# Fitting a Minibinder to a Marinomonas Acetyltransferase

How can a small protein hold a surface where greasy and charged side chains sit next to each other? Covering a hydrophobic group is usually favorable, but covering a charge strips away its water, and that cost has to be repaid. This was the problem posed by a largely helical site on a GCN5-related N-acetyltransferase from Marinomonas.

The target sequence: MALNCVVRHAEFEDASAMLDIFRQCDPHSTLADRHHDINLLDVMDWLETTTDRHPIFMAERDQQVIAWCSLEAFYGLPAFDQACEISLYVLPQWQGQGVGKALLEHIIQHRQEIGFLHLVAYIYAGNDNSLCFFKANEFETWGKLPNIARSEERVEDVYLLGREFAEGLVE

The starting minibinder, 67 residues long: MRMVFKDRARFTEDEMRRVEEAVRRLARDVDPDKYAAHVYKIGPNDFYAILVDARREVLMVLVIRLN

Modelled complex:
């Protein structure tokens, strides 16, 4: 049975839910190496800087926000304007139920409007669920960044996963 | 208290004046030299004012509805 969720653009009102979901998904967010965690102002900054080329999408079920994803500039130089970094966060109790796929499919369906040919994801090496999710959706391992994720008590490798989208092909 | 209206074009002058008045009243006990209010319009009559210090530490969020 297909999961019944709605995908929409994020709004400032979503900031508290986005922060809560982020904190439940990111193991490094509970280990402050600078005594400062991501807070509501940081999320408001993310929302303020969204554009048509770098949107944030929310997934809702029964009027509850259960996930969100963002596209951001990859590296920030003109040569990389057709590549986006994708980040995707699903509440733990909703993982494995097609929510992440619904968000990703929405992004892919709108890729011509957004304007990307490549998506890249940075995934913590210990995040098996995310690694499996992206690989099941045609992302490939393009690299491994050793020990690059660091917090006060934790050091972790990051995998760079990527997917190239063919121009003009119908999926 | 210093007021920073985020995406200023979304506000009328009346809205800015009324939100500033509400922030100053609701946050009268907050040190005005330590904190600034970052104001976001989140609906036709609804606003957030996020009070933050110079280190971007959030003290409180004020939810303001104008009639």

All structures and changes in binding described here were computed, and none was checked by experiment. In each round, a script applied substitutions to the best design so far. At first that was the starting design, which the calculation could not place reliably on the target.

## 1. K6A/Y40R

With K6A/Y40R, the modelled interaction got weaker. The binder lost a positive charge at loop residue Lys6 and gained one on its second strand, in place of the aromatic Tyr40. Neither design had a trustworthy placement, so no contacts could explain the result.

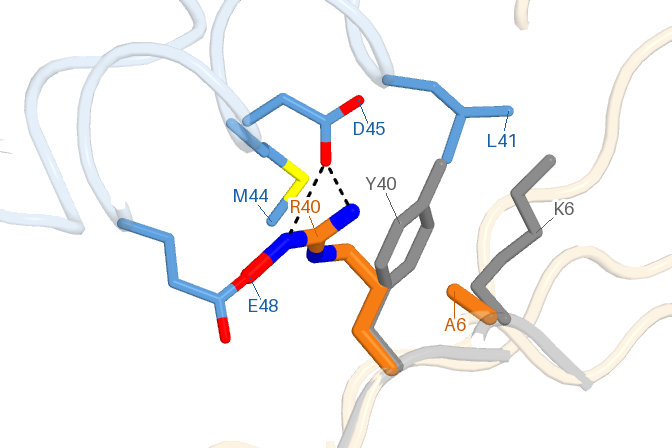
Y40R and K6A, with the old binder laid onto the new pose, old side chains in gray, new ones in orange, and target Leu41, Met44, Asp45 and Glu48 in blue. Dashes in these pictures mark polar contacts in a single prediction; a bond that most other predictions lack is treated as absent in the text.

## 2. I42R/V61L

The calculation disfavored I42R/V61L. The binder's hydrophobic Ile42, on the second strand, became a long, charged arginine, while Val61 on the fourth strand grew by one carbon. The binding geometry remained uncertain, and so did the reason for the decline.

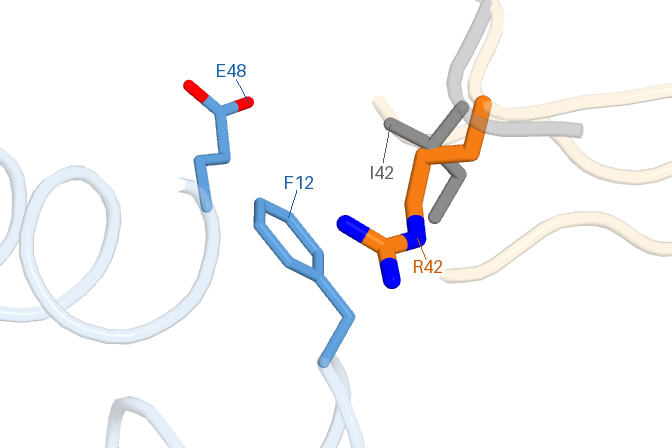
I42R near target Phe12 and Glu48, with the old binder laid onto the new pose.

## 3. H38M/I50W

H38M/I50W weakened the modelled interaction. Flexible methionine replaced the binder's His38 on the second strand, and bulky tryptophan replaced Ile50 on the third. The added hydrophobic surface produced no credible arrangement to interpret, and the starting design was kept.

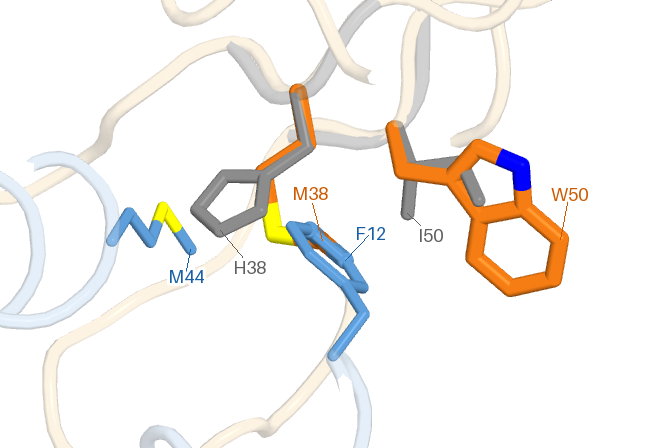
I50W and H38M near target Phe12 and Met44, with the old binder laid onto the new pose.

## 4. D7N/R10K

D7N/R10K made the modelled interaction much stronger, and both loop substitutions were carried forward. The binder now had a well-defined position, in which its Asn7 lay against target Glu48 and hydrogen-bonded to it, while its Lys10 formed a salt bridge with the same glutamate.

Asparagine resembles aspartate in shape, but it is neutral and can donate hydrogen bonds, so it plausibly turned a repulsion into an attraction. Lysine may also have presented its charge better than arginine. Since the substitutions arrived together, neither could take sole credit.

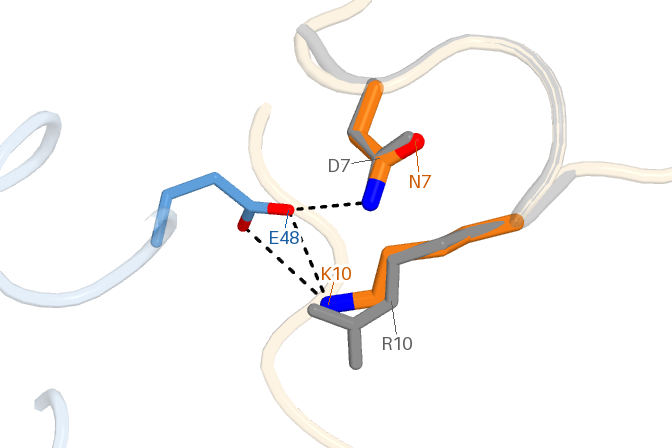
D7N and R10K beside target Glu48, with the old binder laid onto the new pose.

## 5. K6Y/H38M

K6Y/H38M was strongly disfavored by the calculation. In the best design so far, binder Lys6 formed a salt bridge with target Asp45, and binder His38 rested against target Leu41. The variant could not be placed reliably. Tyrosine cannot supply lysine's charge, which offered one likely explanation, although losing the histidine ring may also have mattered.

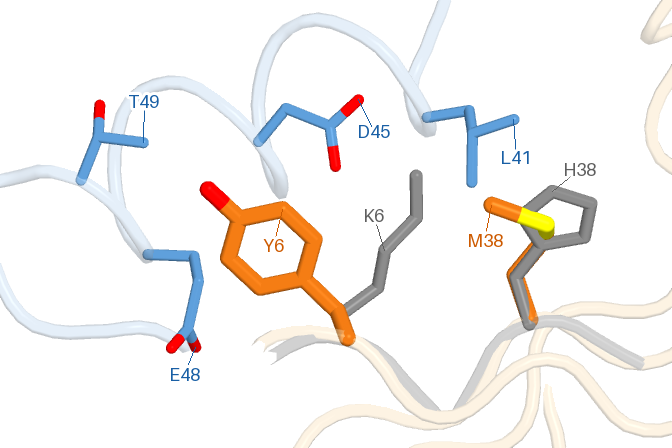
K6Y and H38M near target Leu41, Asp45, Glu48 and Thr49, with the variant laid onto the earlier design's pose.

## 6. K10E/Y40F

After K10E/Y40F, the modelled interaction was far weaker. Reversing the charge at binder position 10 removed the salt bridge to target Glu48. Binder Phe40 still covered target Leu41, Met44, Asp45 and Glu48, but it lacked tyrosine's hydrogen bonds to Asp45 and the Leu41 backbone.

Nearby, target Asn39 gained a contact with binder Val58 and lost a hydrogen bond from binder Arg56. With the ring contacts preserved, the polar losses seemed the likelier cause.

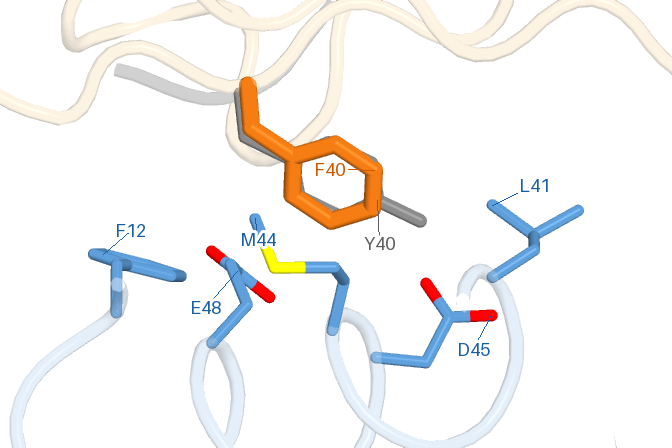
Y40F among target Phe12, Leu41, Met44, Asp45 and Glu48.

## 7. Y40M/R56F

The calculation heavily disfavored Y40M/R56F. Methionine removed both the ring and the hydroxyl of binder Tyr40. Phenylalanine replaced the binder's loop residue Arg56, which had touched target His36, hydrogen-bonded to Asn39 and formed a salt bridge with Asp42. No dependable placement remained, perhaps because nonpolar side chains offered the target's carboxylates nothing in exchange for their water.

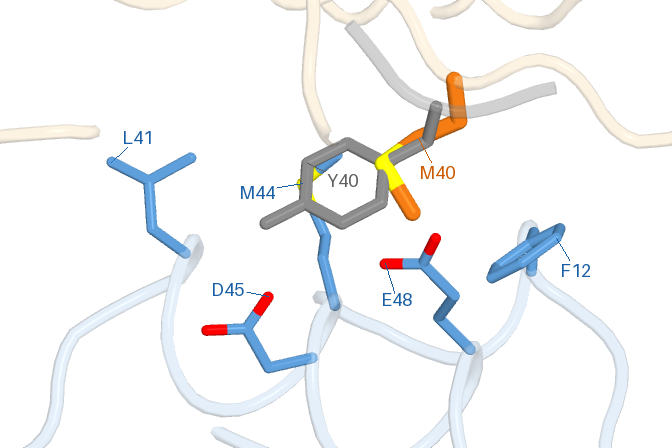
Y40M with target Phe12, Leu41, Met44, Asp45 and Glu48.

## 8. K6A/R56M

K6A/R56M left the modelled interaction much weaker. Binder Ala6 made no lasting contact where lysine had paired with target Asp45. Binder Met56 kept the main-chain hydrogen bond to target Asn39 and leaned on Leu41, but gave up the salt bridge to Asp42. Binder Tyr40 also lost its bond to the target's Leu41 backbone. The new hydrophobic contact apparently could not repay these polar losses.

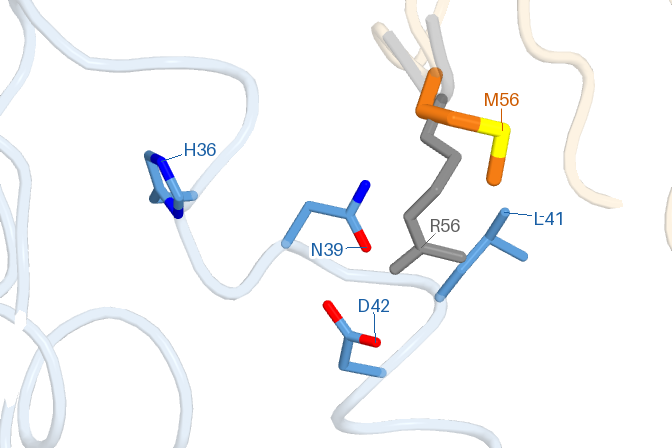
R56M beside target His36, Asn39, Leu41 and Asp42.

## 9. N7R/Y40R

N7R/Y40R was sharply disfavored by the calculation. Binder Asn7 had hydrogen-bonded to target Glu48, and binder Tyr40 had spanned the target helix from Leu41 to Glu48. With arginine at both positions, the placement became uncertain. Adding positive charge near acidic residues was not enough, probably because side-chain shape and reach mattered too.

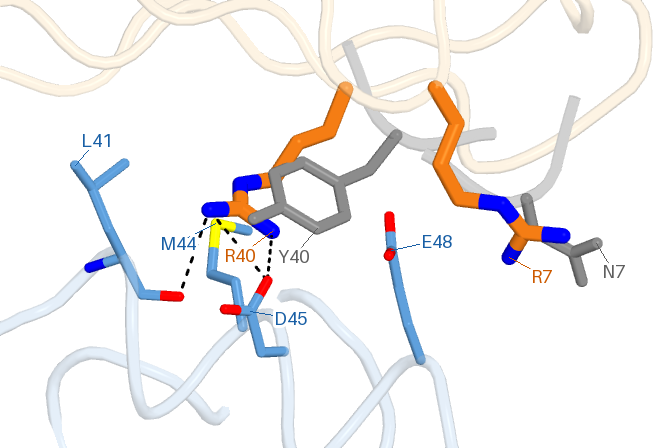
Y40R and N7R with target Leu41, Met44, Asp45 and Glu48.

## 10. I42M/V52I

I42M/V52I greatly weakened the modelled interaction. Binder Met42 still met target Phe12, and binder Ile52, on the third strand, still met target Leu41. The losses appeared elsewhere: binder Tyr40 no longer bonded to the target's Leu41 backbone, and binder Ile50 parted from target Leu40.

These conservative substitutions may have shifted how the sheet sat on the target, though the contacts only partly explained so large a decline.

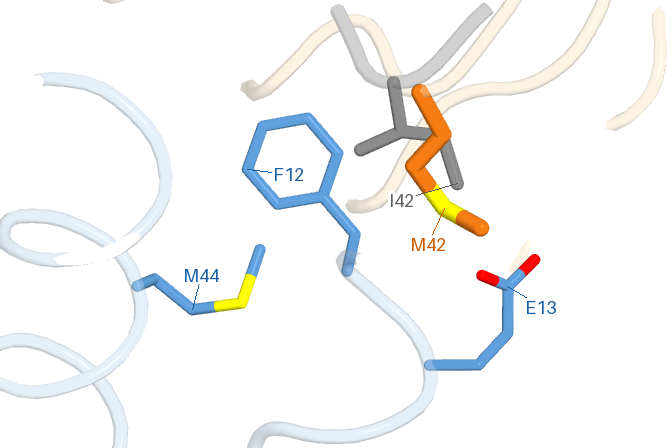
I42M near target Phe12, Glu13 and Met44.

## 11. Y48R/R56G

With Y48R/R56G, the modelled interaction got weaker. On the binder's third strand, Tyr48 had touched target Phe12 and Met44, whereas Arg48 kept Phe12 and formed a salt bridge with target Glu13. Binder Gly56 only grazed target Asn39, without arginine's hydrogen bonds or its bridge to Asp42.

Elsewhere, binder Tyr40 and Val58 gained contacts with target Phe12 and Leu40, respectively, while binder Asn7 and Ile50 lost their packing against target Glu48 and Leu40. Stripping position 56, and perhaps loosening its loop, may have outweighed the new charge pair.

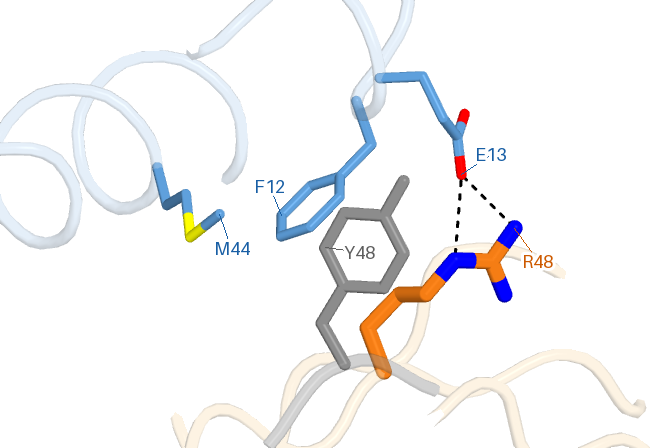
Y48R beside target Phe12, Glu13 and Met44.

## 12. Y40L/R56A

The calculation strongly disfavored Y40L/R56A. Leucine could not reproduce binder Tyr40's hydrogen bonds to target Asp45 and the Leu41 backbone, and alanine had neither the length nor the charge that linked binder Arg56 to target Asp42. As in round 7, making both positions nonpolar left no reliable binding geometry, which suggested that the pair's polar contacts mattered.

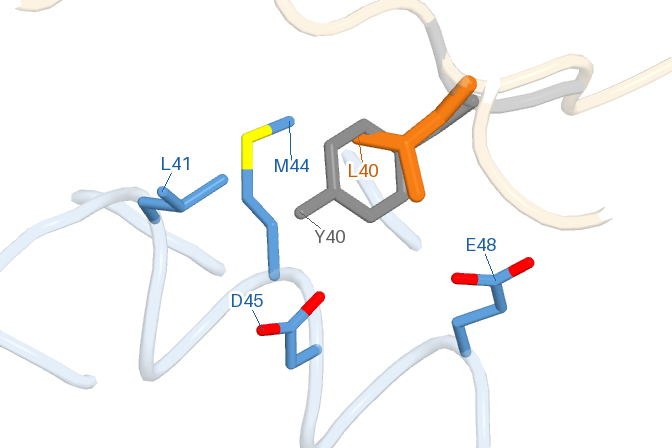
Y40L with target Leu41, Met44, Asp45 and Glu48.

## 13. Y48R/I50A

With Y48R/I50A, the modelled interaction got stronger, and both substitutions joined the best design so far. Binder Arg48 again traded tyrosine's contact with target Met44 for a salt bridge to Glu13, while staying against Phe12. Binder Ala50 merely brushed target Met44, where isoleucine had covered Leu40, Leu41 and Met44.

Binder Val58 now reached target Leu40 and Leu41, and binder Tyr40 reached target Phe12. In exchange, binder Asn7 lost its packing against target Glu48, Tyr40 its bond to the target's Leu41 backbone, and Arg56 its side-chain hydrogen bond to target Asn39.

The comparison with round 11 suggested that the Glu13 bridge paid off when Arg56 was retained, but the smaller alanine may also have let its neighbors settle.

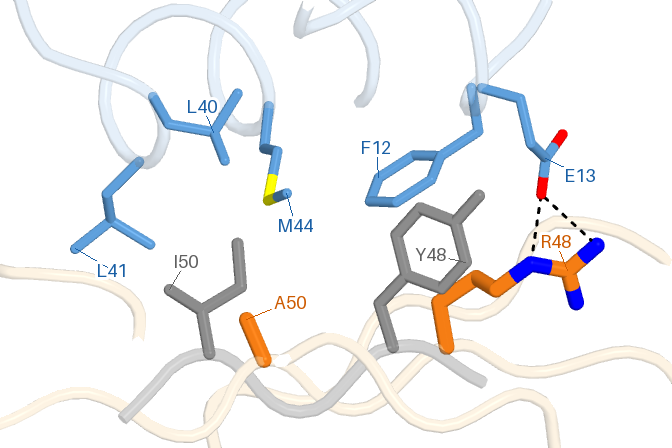
Y48R and I50A with target Phe12, Glu13, Leu40, Leu41 and Met44.

## 14. K10N/V61W

K10N/V61W made the modelled interaction far weaker. Binder Asn10, shorter than lysine and uncharged, lost the bridge to target Glu48 and found no stable partner. Binder Trp61 kept valine's contact with target Met44 and extended to Leu40. Either the broader coverage failed to compensate for the missing charge pair, or the large ring brought a cost of its own.

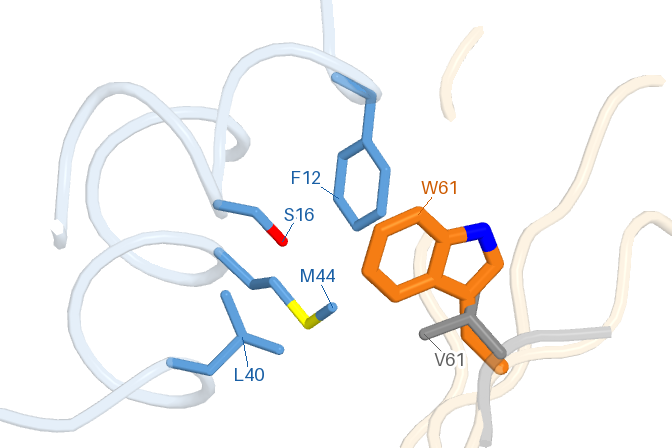
V61W near target Phe12, Ser16, Leu40 and Met44.

## 15. K10H/R56Y

K10H/R56Y was heavily disfavored by the calculation. Binder His10 scarcely reached target Glu48, lysine's former partner. Binder Tyr56 rested on target Leu41, as arginine had, but lost the main-chain bond to Asn39 and the bridge to Asp42. Both rings are mostly uncharged at neutral pH, which probably made them poor replacements opposite carboxylates.

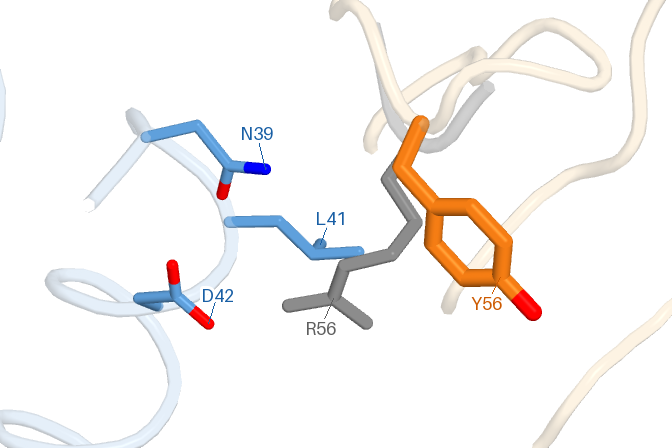
R56Y beside target Asn39, Leu41 and Asp42.

## 16. R55A/E57R

R55A/E57R left the modelled interaction essentially unchanged, and the pair was not kept. These binder loop positions flanked Arg56, yet neither made a persistent target contact before or after substitution. The value of a charge seemed to depend on its having a partner within reach.

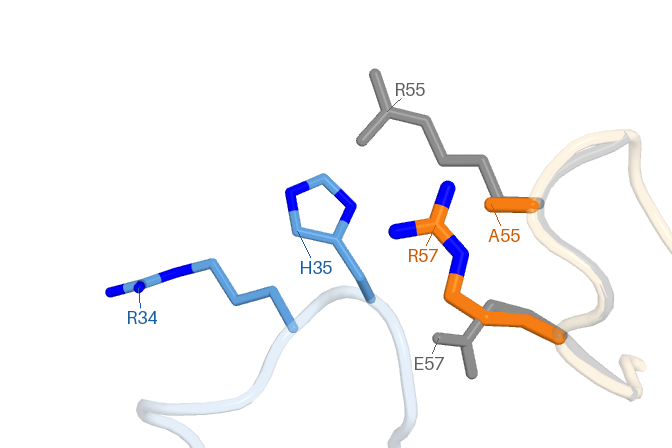
R55A and E57R with target Arg34 and His35.

## 17. Y40W/E57Y

The modelled interaction weakened with Y40W/E57Y. Binder Trp40 kept tyrosine's contacts with target Phe12, Met44 and Glu48, still hydrogen-bonded to Asp45, and added Leu41. Binder position 57 stayed disengaged.

Although binder Arg56 regained a hydrogen bond to target Asn39, binder His38 lost target Leu41 and binder Val61 lost target Met44. Tryptophan offered similar chemistry, but its larger ring may have displaced its neighbors.

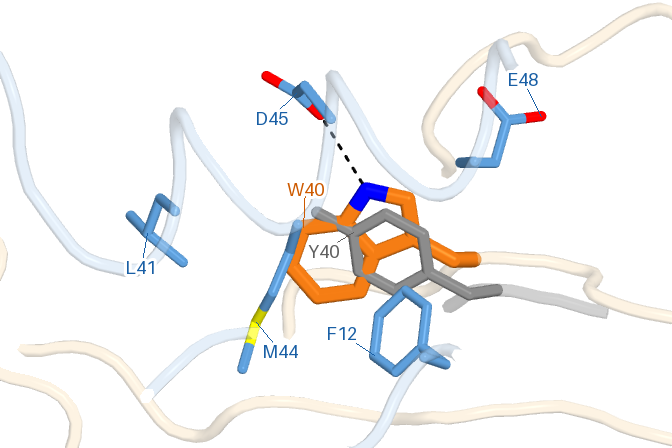
Y40W among target Phe12, Leu41, Met44, Asp45 and Glu48.

## 18. K6E/I42Y

The calculation strongly disfavored K6E/I42Y. Binder Lys6 had bridged to target Asp45 and lain along Glu48, while binder Ile42 had touched target Phe12. The variant had no convincing placement. Glutamate would be expected to repel those acids, and tyrosine may have crowded Phe12, but the effects could not be separated.

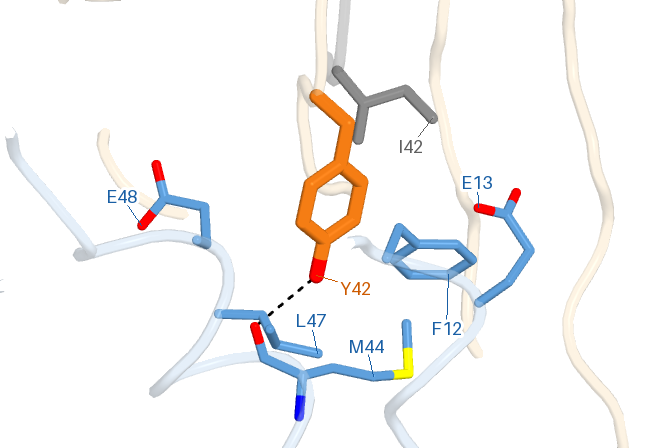
I42Y near target Phe12, Glu13, Met44, Leu47 and Glu48.

## What the predictions favored

The best design overall came from round 13 and carried D7N/R10K/Y48R/I50A. Its modelled interaction was far stronger than that of the start, and its interface was predicted with confidence.

The final sequence: MRMVFKNRAKFTEDEMRRVEEAVRRLARDVDPDKYAAHVYKIGPNDFRAALVDARREVLMVLVIRLN

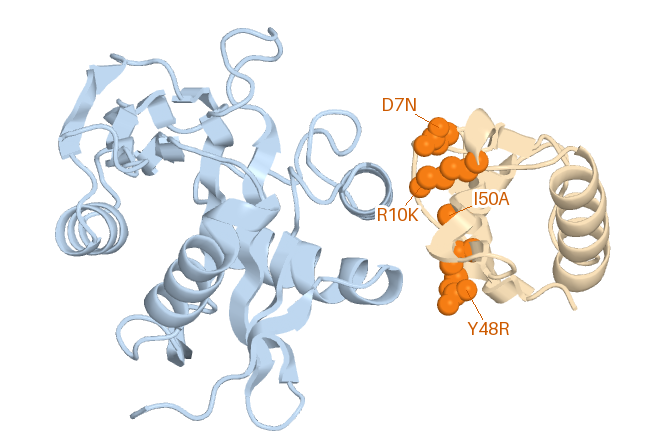
The whole final complex, with the target in pale blue, the binder in pale orange and the side chains that differ from the start as orange spheres.

The predictions favored a hydrophobic center ringed by well-placed positive charges. At the center, binder Tyr40 supplied a ring against target Phe12, Met44 and Glu48, and a hydrogen-bond donor for Asp45. Moderately sized binder side chains completed the cover: His38 and Val52 on target Leu41, Ile42 on Phe12, Val58 on Leu40 and Leu41, and Val61 on Met44.

Around the rim, the calculation preferred long, positive binder side chains facing the target's acids: Lys6 for Asp45, Lys10 for Glu48, Arg48 for Glu13 and Arg56 for Asp42. The binder's neutral Asn7 was favored together with Lys10, and its small Ala50 together with Arg48.

Because every substitution was tested in a pair, these assignments remained inferences. Within that limit, the predictions argued against neutralizing or reversing the rim charges, removing the ring or hydrogen-bond donor at binder position 40, and adding bulk where a smaller side chain already reached the target.